Target sequence, from the glutamine--fructose-6-phosphate transaminase (isomerizing) of Gammaproteobacteria: MVFRGLLDNPFEVREGLLESGYPYLQTDGSLVYNSINRYLSIEGIEPLEAIKIALPRLNGRFAIMALVAQGNLLIAARRGCELALSLHEEGYYFSSEAQVLSTFSKNVIQLEEGTPAVLRFVKP

Starting sequence of the 86-residue minibinder: SISFEFREASEEEREELAEKIIEKAPEKYKEKAKELAEKIKNAKNLRQYAVYTFQFLSFWKETGGDLDESPEDLLEKYGMKITVDQ

Folding the sequences together gives this model.
Amino acid sequence: MVFRGLLDNPFEVREGLLESGYPYLQTDGSLVYNSINRYLSIEGIEPLEAIKIALPRLNGRFAIMALVAQGNLLIAARRGCELALSLHEEGYYFSSEAQVLSTFSKNVIQLEEGTPAVLRFVKP
Amino acid sequence: SISFEFREASEEEREELAEKIIEKAPEKYKEKAKELAEKIKNAKNLRQYAVYTFQFLSFWKETGGDLDESPEDLLEKYGMKITVDQ
């Protein structure tokens, strides 16, 4: 997991996660990730649906990127911070400065605020 | 929101995509289109194929090639599903 920023409502987020069995003491990054992850654990849920449920409850300025499902699923979201993501043969690159990534790669995705991104590799 | 889903493409699908890329590319970009087409045909695994089809998407948006359909719709036929949801 990679995280930048701060939550404005960490206590409210902590209370919600306690009800789901998460630890009370967490970093802001863990709070954001676990707020998404609690919904990712629902059987049959689409990853983008899980993020869309979680994001409205997260106030602040942040960017997050996480690999899940043994690297076959990438999730990314932002609010108030820029986030750009690029896909390479060796892995994923991310930056708060999309122009820097555009200099190195043409495979750049610029995330829109409140509009999460999902990358999934489907194995046969 | 935006979602990318990559599946394996058959050898026939890769060859068809490669031919379309070359055929439909602007004349002044034909050499670059041929390079991308070769990479797509010769991809060793799903990650390489995903990288090369994403490079094609970026190339097409920059050069303004003339397709009868969007590059996203074309790529969906060849293993790269893009869903844009507002």
């Amino acid at each position: 997991m990679v995280f930048r920023g701060l939550l404005d409502n960490p206590f409210e987020v902590r209370e919600g996660l306690l009800e789901s069995g998460y630890p009370y003491l967490q970093t802001d990054g863990s709070l954001v990730y676990n707020s998404i992850n609690r919904y990712l654990s629902i059987e049959g849920i689409e990853p983008l649906e899980a993020i869309k449920i979680a994001l409205p409850r997260l106030n602040g300025r942040f960017a997050i990127m996480a690999l899940v499902a043994q690297g076959n699923l990438l999730i990314a979201a932002r609010r108030g911070c820029e986030l750009a993501l690029s896909l390479h043969e060796e892995g994923y690159y991310f930056s708060s400065e999309a122009q820097v990534l555009s200099t190195f790669s043409k495979n750049v995705i610029q995330l829109e605020e409140g509009t999460p991104a999902v990358l999934r590799f489907v194995k046969p | 929101s935006i979602s990318f889903e990559f599946r394996e493409a058959s050898e026939e699908e890769r060859e068809e995509l490669a031919e379309k890329i070359i055929e439909k590319a602007p004349e002044k970009y034909k050499e670059k289109a041929k390079e991308l087409a070769e990479k797509i045909k010769n991809a060793k695994n799903l990650r390489q194929y995903a990288v090369y089809t994403f490079q094609f998407l970026s190339f097409w948006k920059e050069t303004g090639g003339d397709l009868d359909e969007s590059p996203e719709d074309l790529l969906e036929k060849y293993g790269m599903k893009i869903t844009v949801d507002q």

The site is mostly strands. The binder's first strand pairs with the target's Pro116 to Val122 through backbone hydrogen bonds, laying binder Phe4 and Phe6 across target Ile109, Leu119 and Phe121. Its third helix covers target Leu87 to Glu89 and reaches Lys106 and Asn107, while binder Asp85 forms a salt bridge with target Lys52.

All structures and binding effects here are computed, so they are plausible estimates rather than measurements.

## Candidate 1: positions 47 and 51

With lysine in place of Arg47 and isoleucine in place of Val51, the predicted verdict is impaired binding. Originally, binder Arg47 grazes the target around Glu89 and Tyr92, and Val51 rests on target Leu87 and His88. The variant cannot be placed reliably, so there are no new contacts to tell us which edit is responsible. Neither is kept.

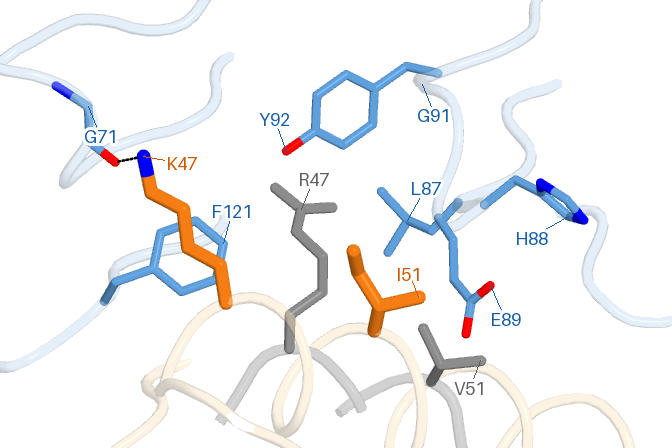
Lysine for Arg47 and isoleucine for Val51, with old side chains gray, new ones orange, and target residues including Leu87, His88 and Tyr92 blue. Throughout, dashed lines are the polar contacts of just the one model drawn; the text goes by what most predictions agree on, which may be fewer bonds.

## Candidate 2: position 58

The variant with asparagine in place of Ser58 gains a great deal of predicted affinity. Both side chains hydrogen-bond to the backbone of target Lys106. The differences lie elsewhere: binder Phe6 now meets target Leu87, Arg47 meets target Phe121, and the Val51 backbone bonds to target Asn107. Perhaps the longer amide keeps its bond while letting the helix settle better. This becomes the working design.

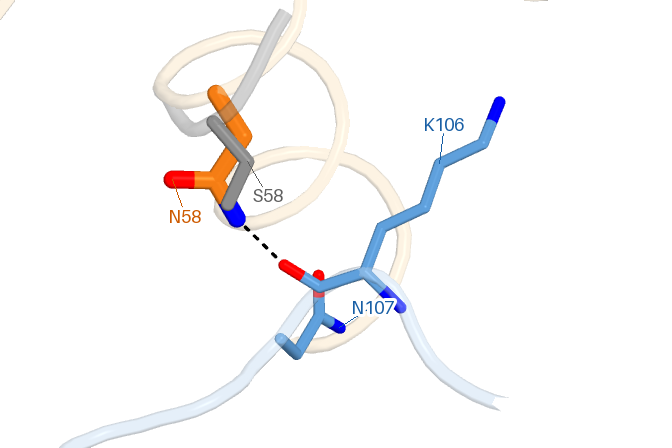
Asparagine in place of Ser58, beside target Lys106 and Asn107.

## Candidate 3: positions 1 and 4

With glycine in place of Ser1 and tyrosine in place of Phe4, the binder is predicted to outperform the working design. Tyr4 retains the packing on target Ile109 and Leu119 and the strand pairing. Gly1 gives up serine's contacts with target Leu48, Lys52 and Pro116, and binder Ile2 loosens, though Glu5 gains packing on target Arg120. These contacts do not readily explain the gain. Both edits are carried forward.

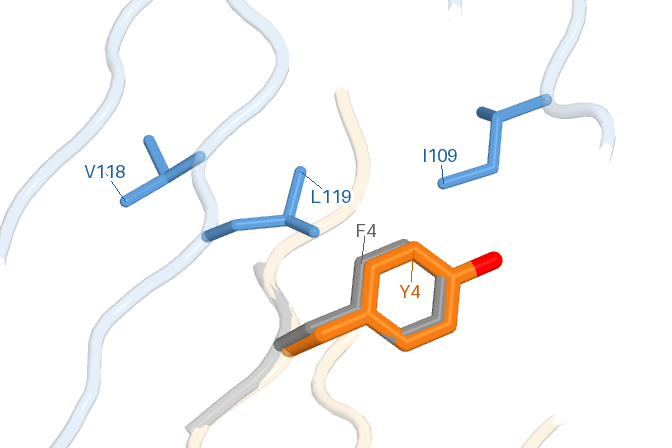
Tyrosine in place of Phe4, with target Ile109, Val118 and Leu119.

## Candidate 4: position 51

Given serine in place of Val51, the binder is expected to bind about as strongly. Valine lies against target Leu87 to Glu89; serine adds hydrogen bonds to the Leu87 and Glu89 backbones and to Asn107. Binder Arg47 and Ala50 lose contacts, however, which may cancel the benefit. Valine stays in the working design.

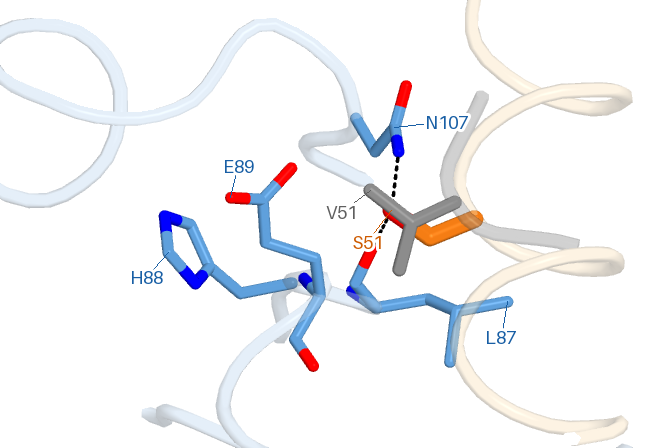
Serine in place of Val51, among target Leu87, His88, Glu89 and Asn107.

## Candidate 5: positions 4 and 54

If lysine goes in place of Tyr4 and methionine in place of Phe54, the prediction is a large impairment. Lys4 preserves the strand pairing and Met54 reaches target Leu87, but neither covers target Ile109 as both rings did. Uncovering that hydrophobic residue and bringing a charge nearby could be costly, although the two effects cannot be separated here. The pair is dropped.

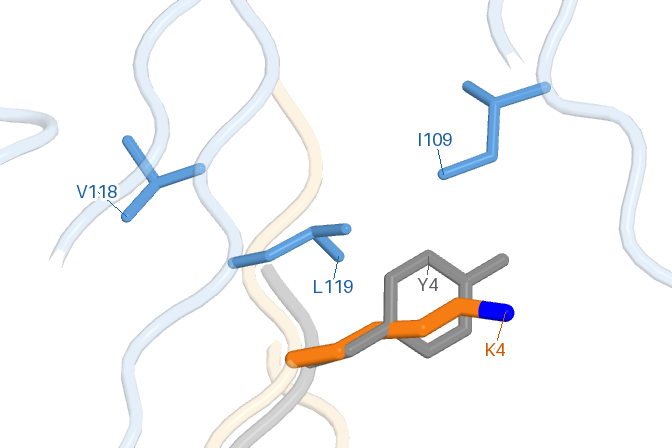
Lysine in place of Tyr4, with target Ile109, Val118 and Leu119.

## Candidate 6: positions 4 and 6

The variant with phenylalanine in place of Tyr4 and tryptophan in place of Phe6 roughly keeps its predicted affinity. Position 4 has the same partners either way, and Trp6 adds target Leu119 to the existing contacts with Leu87 and Phe121. This patch seems to accommodate different aromatic pairs. The working design is unchanged.

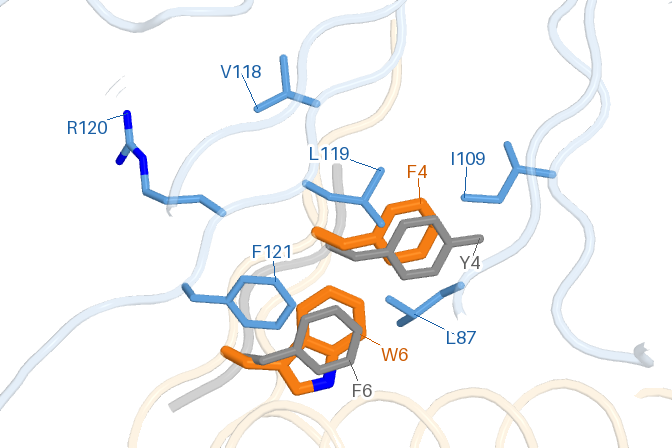
Phenylalanine for Tyr4 and tryptophan for Phe6, with target Leu87, Ile109, Leu119 and Phe121.

## Candidate 7: positions 3 and 32

With arginine in place of Ser3 and serine in place of Lys32, the binder is predicted to underperform the working design. Where Ser3 only brushes target Val118, Arg3 forms a salt bridge with target Glu46, and Ser32 removes a positive charge near target Lys106. Both look favorable, so the contacts leave the loss unexplained. Neither edit is retained.

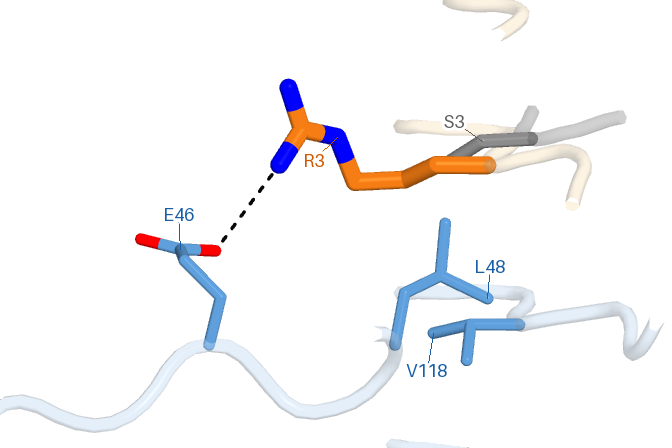
Arginine in place of Ser3, near target Glu46, Leu48 and Val118.

## Candidate 8: position 47

With lysine in place of Arg47 as its only edit, the binder is expected to bind less strongly. In the working design, arginine hydrogen-bonds to the backbones of target His88, Glu89 and Gly91. Lysine loses those bonds and keeps only the packing on Tyr92, probably because its amine cannot span the loop as the broad guanidinium does. Arginine stays.

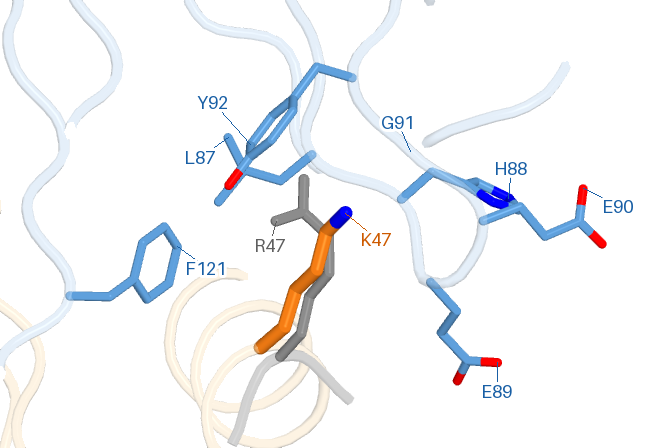
Lysine in place of Arg47, beside target Leu87 to Tyr92 and Phe121.

## Candidate 9: position 3

For methionine in place of Ser3, the computed verdict is essentially no change. Serine hardly engages the target, whereas methionine lies against target Pro47, Leu48, Val118 and Arg120. The extra packing apparently buys little, perhaps because a flexible side chain must be immobilized to make it. The edit is set aside.

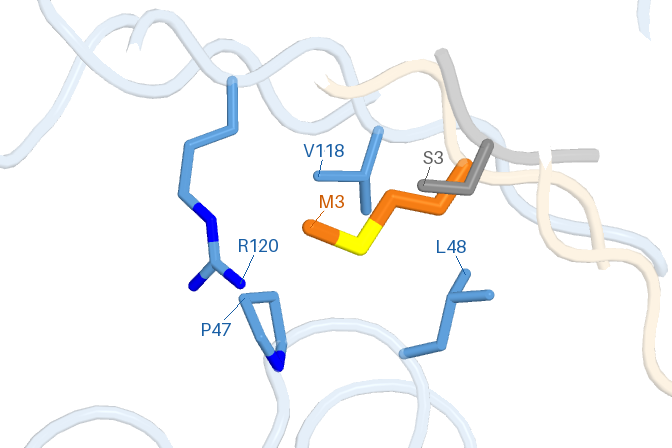
Methionine in place of Ser3, with target Pro47, Leu48, Val118 and Arg120.

## Candidate 10: positions 5 and 54

The variant with arginine in place of Glu5 and tyrosine in place of Phe54 suffers a large loss of predicted affinity. No trustworthy bound arrangement emerges, so we can only infer from the old contacts. Arg5 would put a like charge beside target Arg120, and the Tyr54 hydroxyl might crowd target Asn107 or Ile109. Both are discarded.

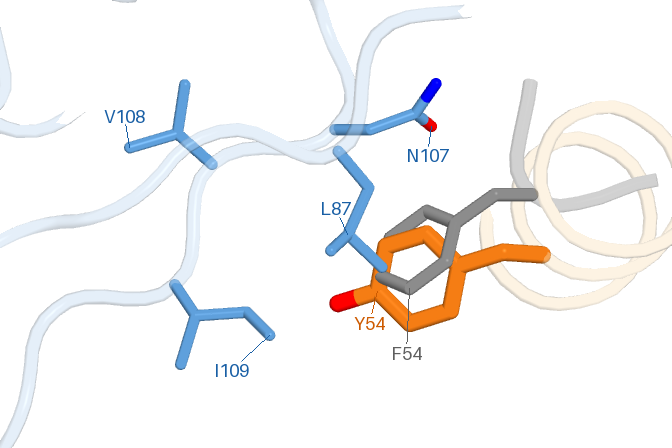
Tyrosine in place of Phe54, with target Leu87, Asn107 and Ile109.

## Candidate 11: positions 50 and 54

Carrying serine in place of Ala50 and tryptophan in place of Phe54, the binder falls short of the working design in predicted binding. Ser50 largely loses alanine's contact with target Phe121. Trp54 still meets target Asn107 and Ile109, but binder Tyr4 leaves Ile109 and Phe6 leaves Leu87. Either the bulkier ring or the polar serine could be disturbing the hydrophobic cluster. Neither goes forward.

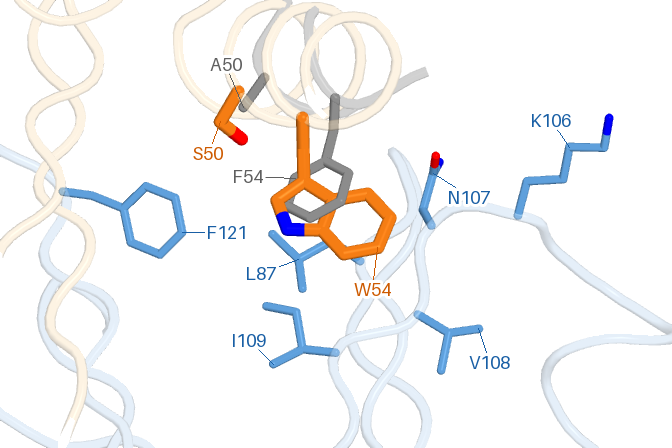
Serine for Ala50 and tryptophan for Phe54, with target Leu87, Asn107, Ile109 and Phe121.

## Candidate 12: positions 51 and 54

Given serine in place of Val51 and methionine in place of Phe54, the binder is expected to bind more strongly. Ser51 again bonds to target Asn107 and the Leu87 and Glu89 backbones, while Met54 trades the ring's contact with Ile109 for Leu87. Serine alone was neutral, so methionine makes the difference in this setting, possibly by flexing into room that valine occupied. Whether it would help without serine is unknown. Both edits enter the working design.

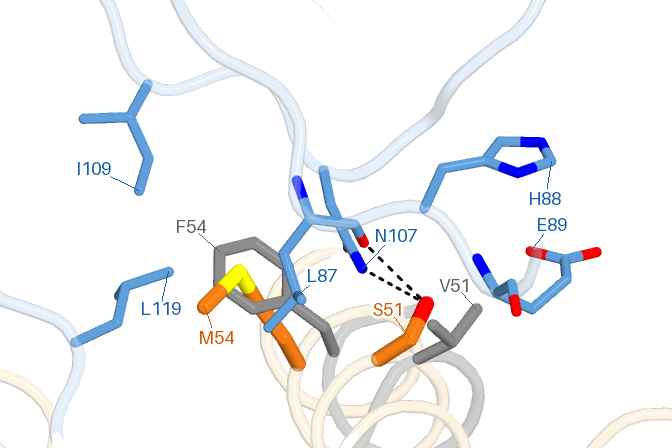
Serine for Val51 and methionine for Phe54, with target Leu87, Glu89, Asn107 and Ile109.

## Candidate 13: positions 3 and 46

If methionine goes in place of Ser3 and phenylalanine in place of Leu46, the prediction is little change in binding. Met3 again covers the patch around target Pro47 and Leu48. Binder Phe46 extends leucine's contact with target Phe121 to Val122 and Lys123. More contact at these margins seems to add little, and neither edit is adopted.

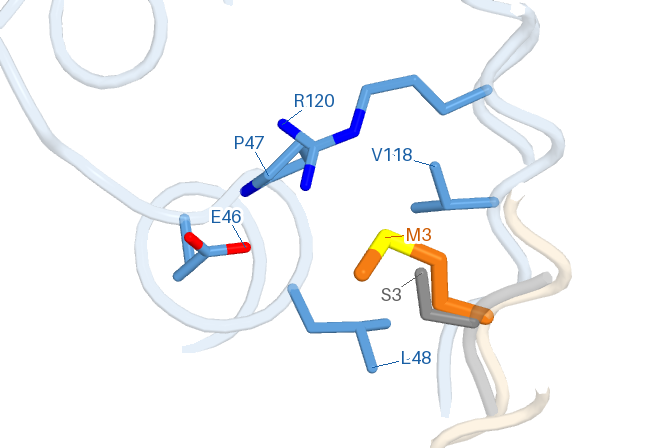
Methionine in place of Ser3, near target Glu46, Pro47, Leu48 and Val118.

## Candidate 14: position 32

The variant with arginine in place of Lys32 holds about the same predicted affinity. The lysine, on the binder's second helix, sits near the like charge of target Lys106, while arginine finds no lasting partner. That repulsion is probably minor, and lysine remains.

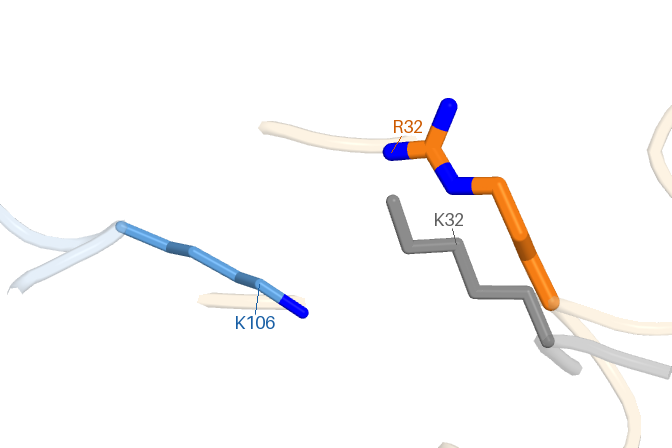
Arginine in place of Lys32, with target Lys106.

## Candidate 15: positions 6 and 86

With isoleucine in place of Phe6 and arginine in place of Gln86, the binder is predicted to trail the working design. Ile6 maintains the strand pairing and the contact with target Phe121, but meets Leu119 instead of Leu87. Binder Arg47 also loses Leu87, and Glu8 leaves target Pro124. Arg86 bonds through its backbone to target Lys52, which glutamine only skims. Poorer coverage of Leu87 is a plausible cause, but neither edit is isolated. Both are dropped.

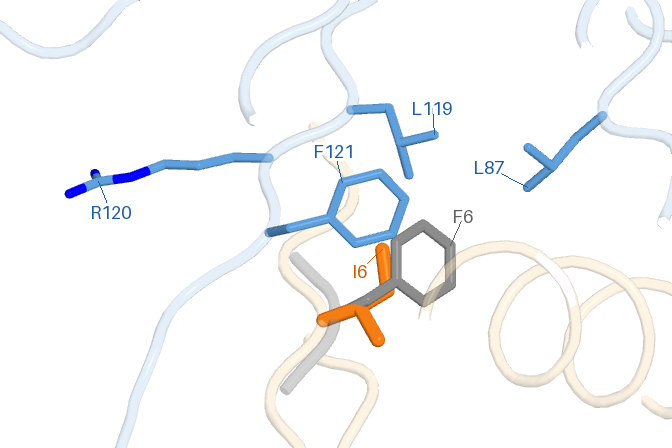
Isoleucine in place of Phe6, with target Leu87, Leu119 and Phe121.

## Candidate 16: positions 5 and 54

Given lysine in place of Glu5 and aspartate in place of Met54, the binder is expected to bind far less strongly. Its position on the target becomes uncertain. Lys5 would forfeit glutamate's salt bridge with target Arg120, and Asp54 would bring a charge to where methionine touches target Leu87. Either could account for the loss, and the working design stands.

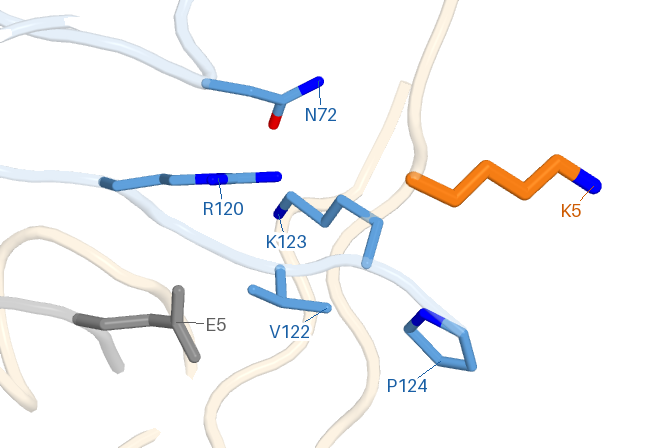
Lysine in place of Glu5, overlaid on the earlier design's pose, with target Arg120, Val122 and Lys123.

## Candidate 17: positions 7 and 32

For proline in place of Arg7 and arginine in place of Lys32, the computed verdict is severe impairment. Position 7 only grazes target Val122 before and after, and position 32 stays near target Lys106, so the contacts offer no explanation. Since Arg32 alone was neutral, proline is implicated, perhaps because it constrains the backbone just beyond the paired strand. Neither edit is kept.

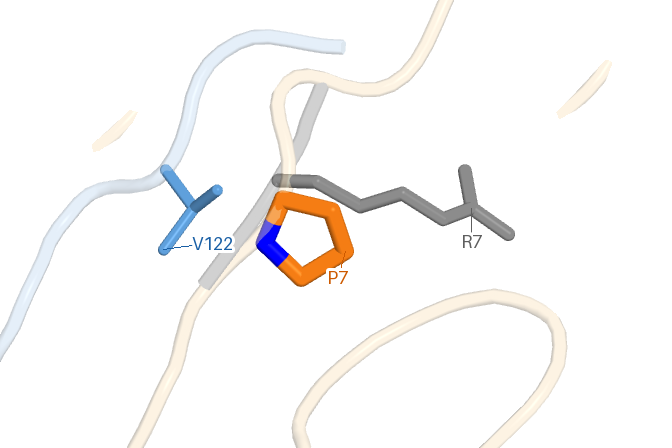
Proline in place of Arg7, beside target Val122.

## Candidate 18: positions 3 and 54

The variant with methionine in place of Ser3 and glutamine in place of Met54 loses predicted affinity sharply. Met3 makes the same contacts that were harmless earlier, which points toward glutamine. Gln54 keeps target Asn107 but loses Leu87, and binder Asn58 loses its hydrogen bond to Asn107. A polar amide appears to be a poor substitute for methionine here, despite their similar length. The pair is rejected.

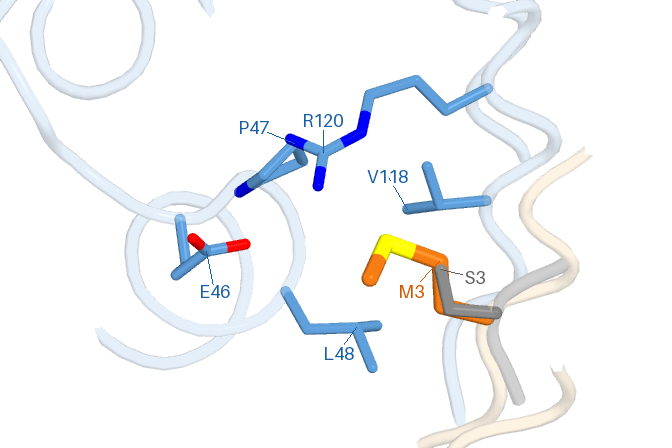
Methionine in place of Ser3, alongside target Pro47, Leu48, Val118 and Arg120.

## Candidate 19: positions 3 and 47

With methionine in place of Ser3 and histidine in place of Arg47, the binder roughly matches the working design in predicted binding. Met3 packs as before. His47 loses arginine's bond to the target Glu89 backbone, but keeps the one to His88 and lies against Leu87, Glu89, Gly91 and Tyr92. A flat hydrogen-bond donor may be what suits this loop. Neither edit is taken up.

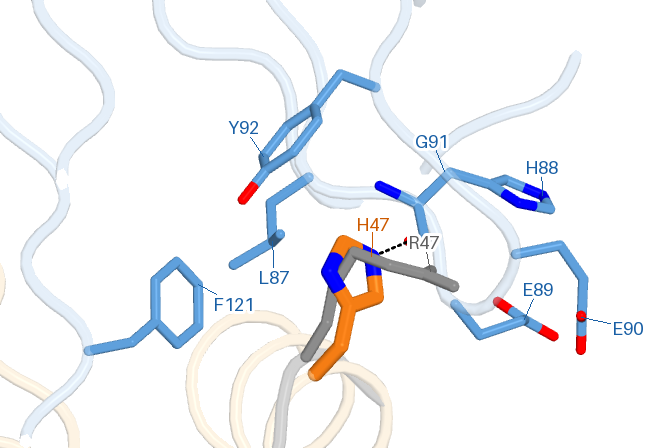
Histidine in place of Arg47, beside target Leu87 to Tyr92 and Phe121.

## The resulting design

The best design overall is candidate 12, predicted to bind far better than the start. It carries glycine in place of Ser1, tyrosine in place of Phe4, serine in place of Val51, methionine in place of Phe54 and asparagine in place of Ser58.

Final sequence: GISYEFREASEEEREELAEKIIEKAPEKYKEKAKELAEKIKNAKNLRQYASYTMQFLNFWKETGGDLDESPEDLLEKYGMKITVDQ

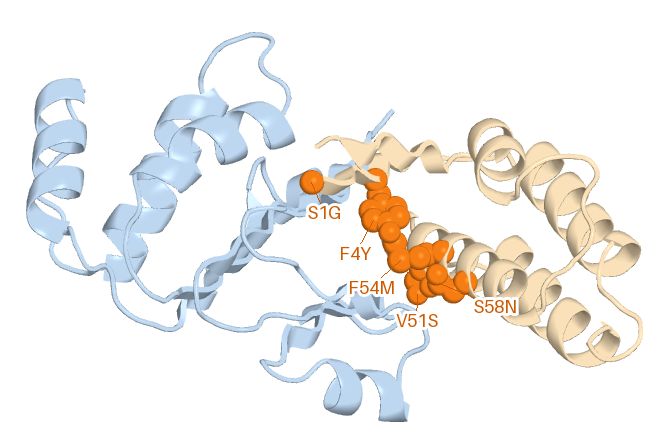
The whole final complex, with the target pale blue, the binder pale orange and side chains that differ from the start as orange spheres.

## What this target wants

The predictions favor a binder strand paired with target Pro116 to Val122, carrying aromatic side chains at positions 4 and 6 over target Ile109, Leu119, Leu87 and Phe121. Between them, binder Glu5 complements target Arg120. Both candidates that reverse its charge fare badly, though each also alters position 54.

On the helix, they favor asparagine at 58, the clearest single gain, bonding to target Lys106 and Asn107. They also favor serine at 51 for hydrogen bonding together with a flexible, nonpolar methionine at 54 against target Leu87. Position 47 appears to need a flat donor for the target backbone around His88: arginine serves, histidine seems tolerated, and lysine weakens predicted binding.

The predictions argue against proline at binder position 7. With less certainty, because the edits come in pairs, they also disfavor lysine at 4, isoleucine at 6, and polar, charged or larger aromatic side chains at 54. Extra packing from binder positions 3 and 46 brings no clear predicted benefit.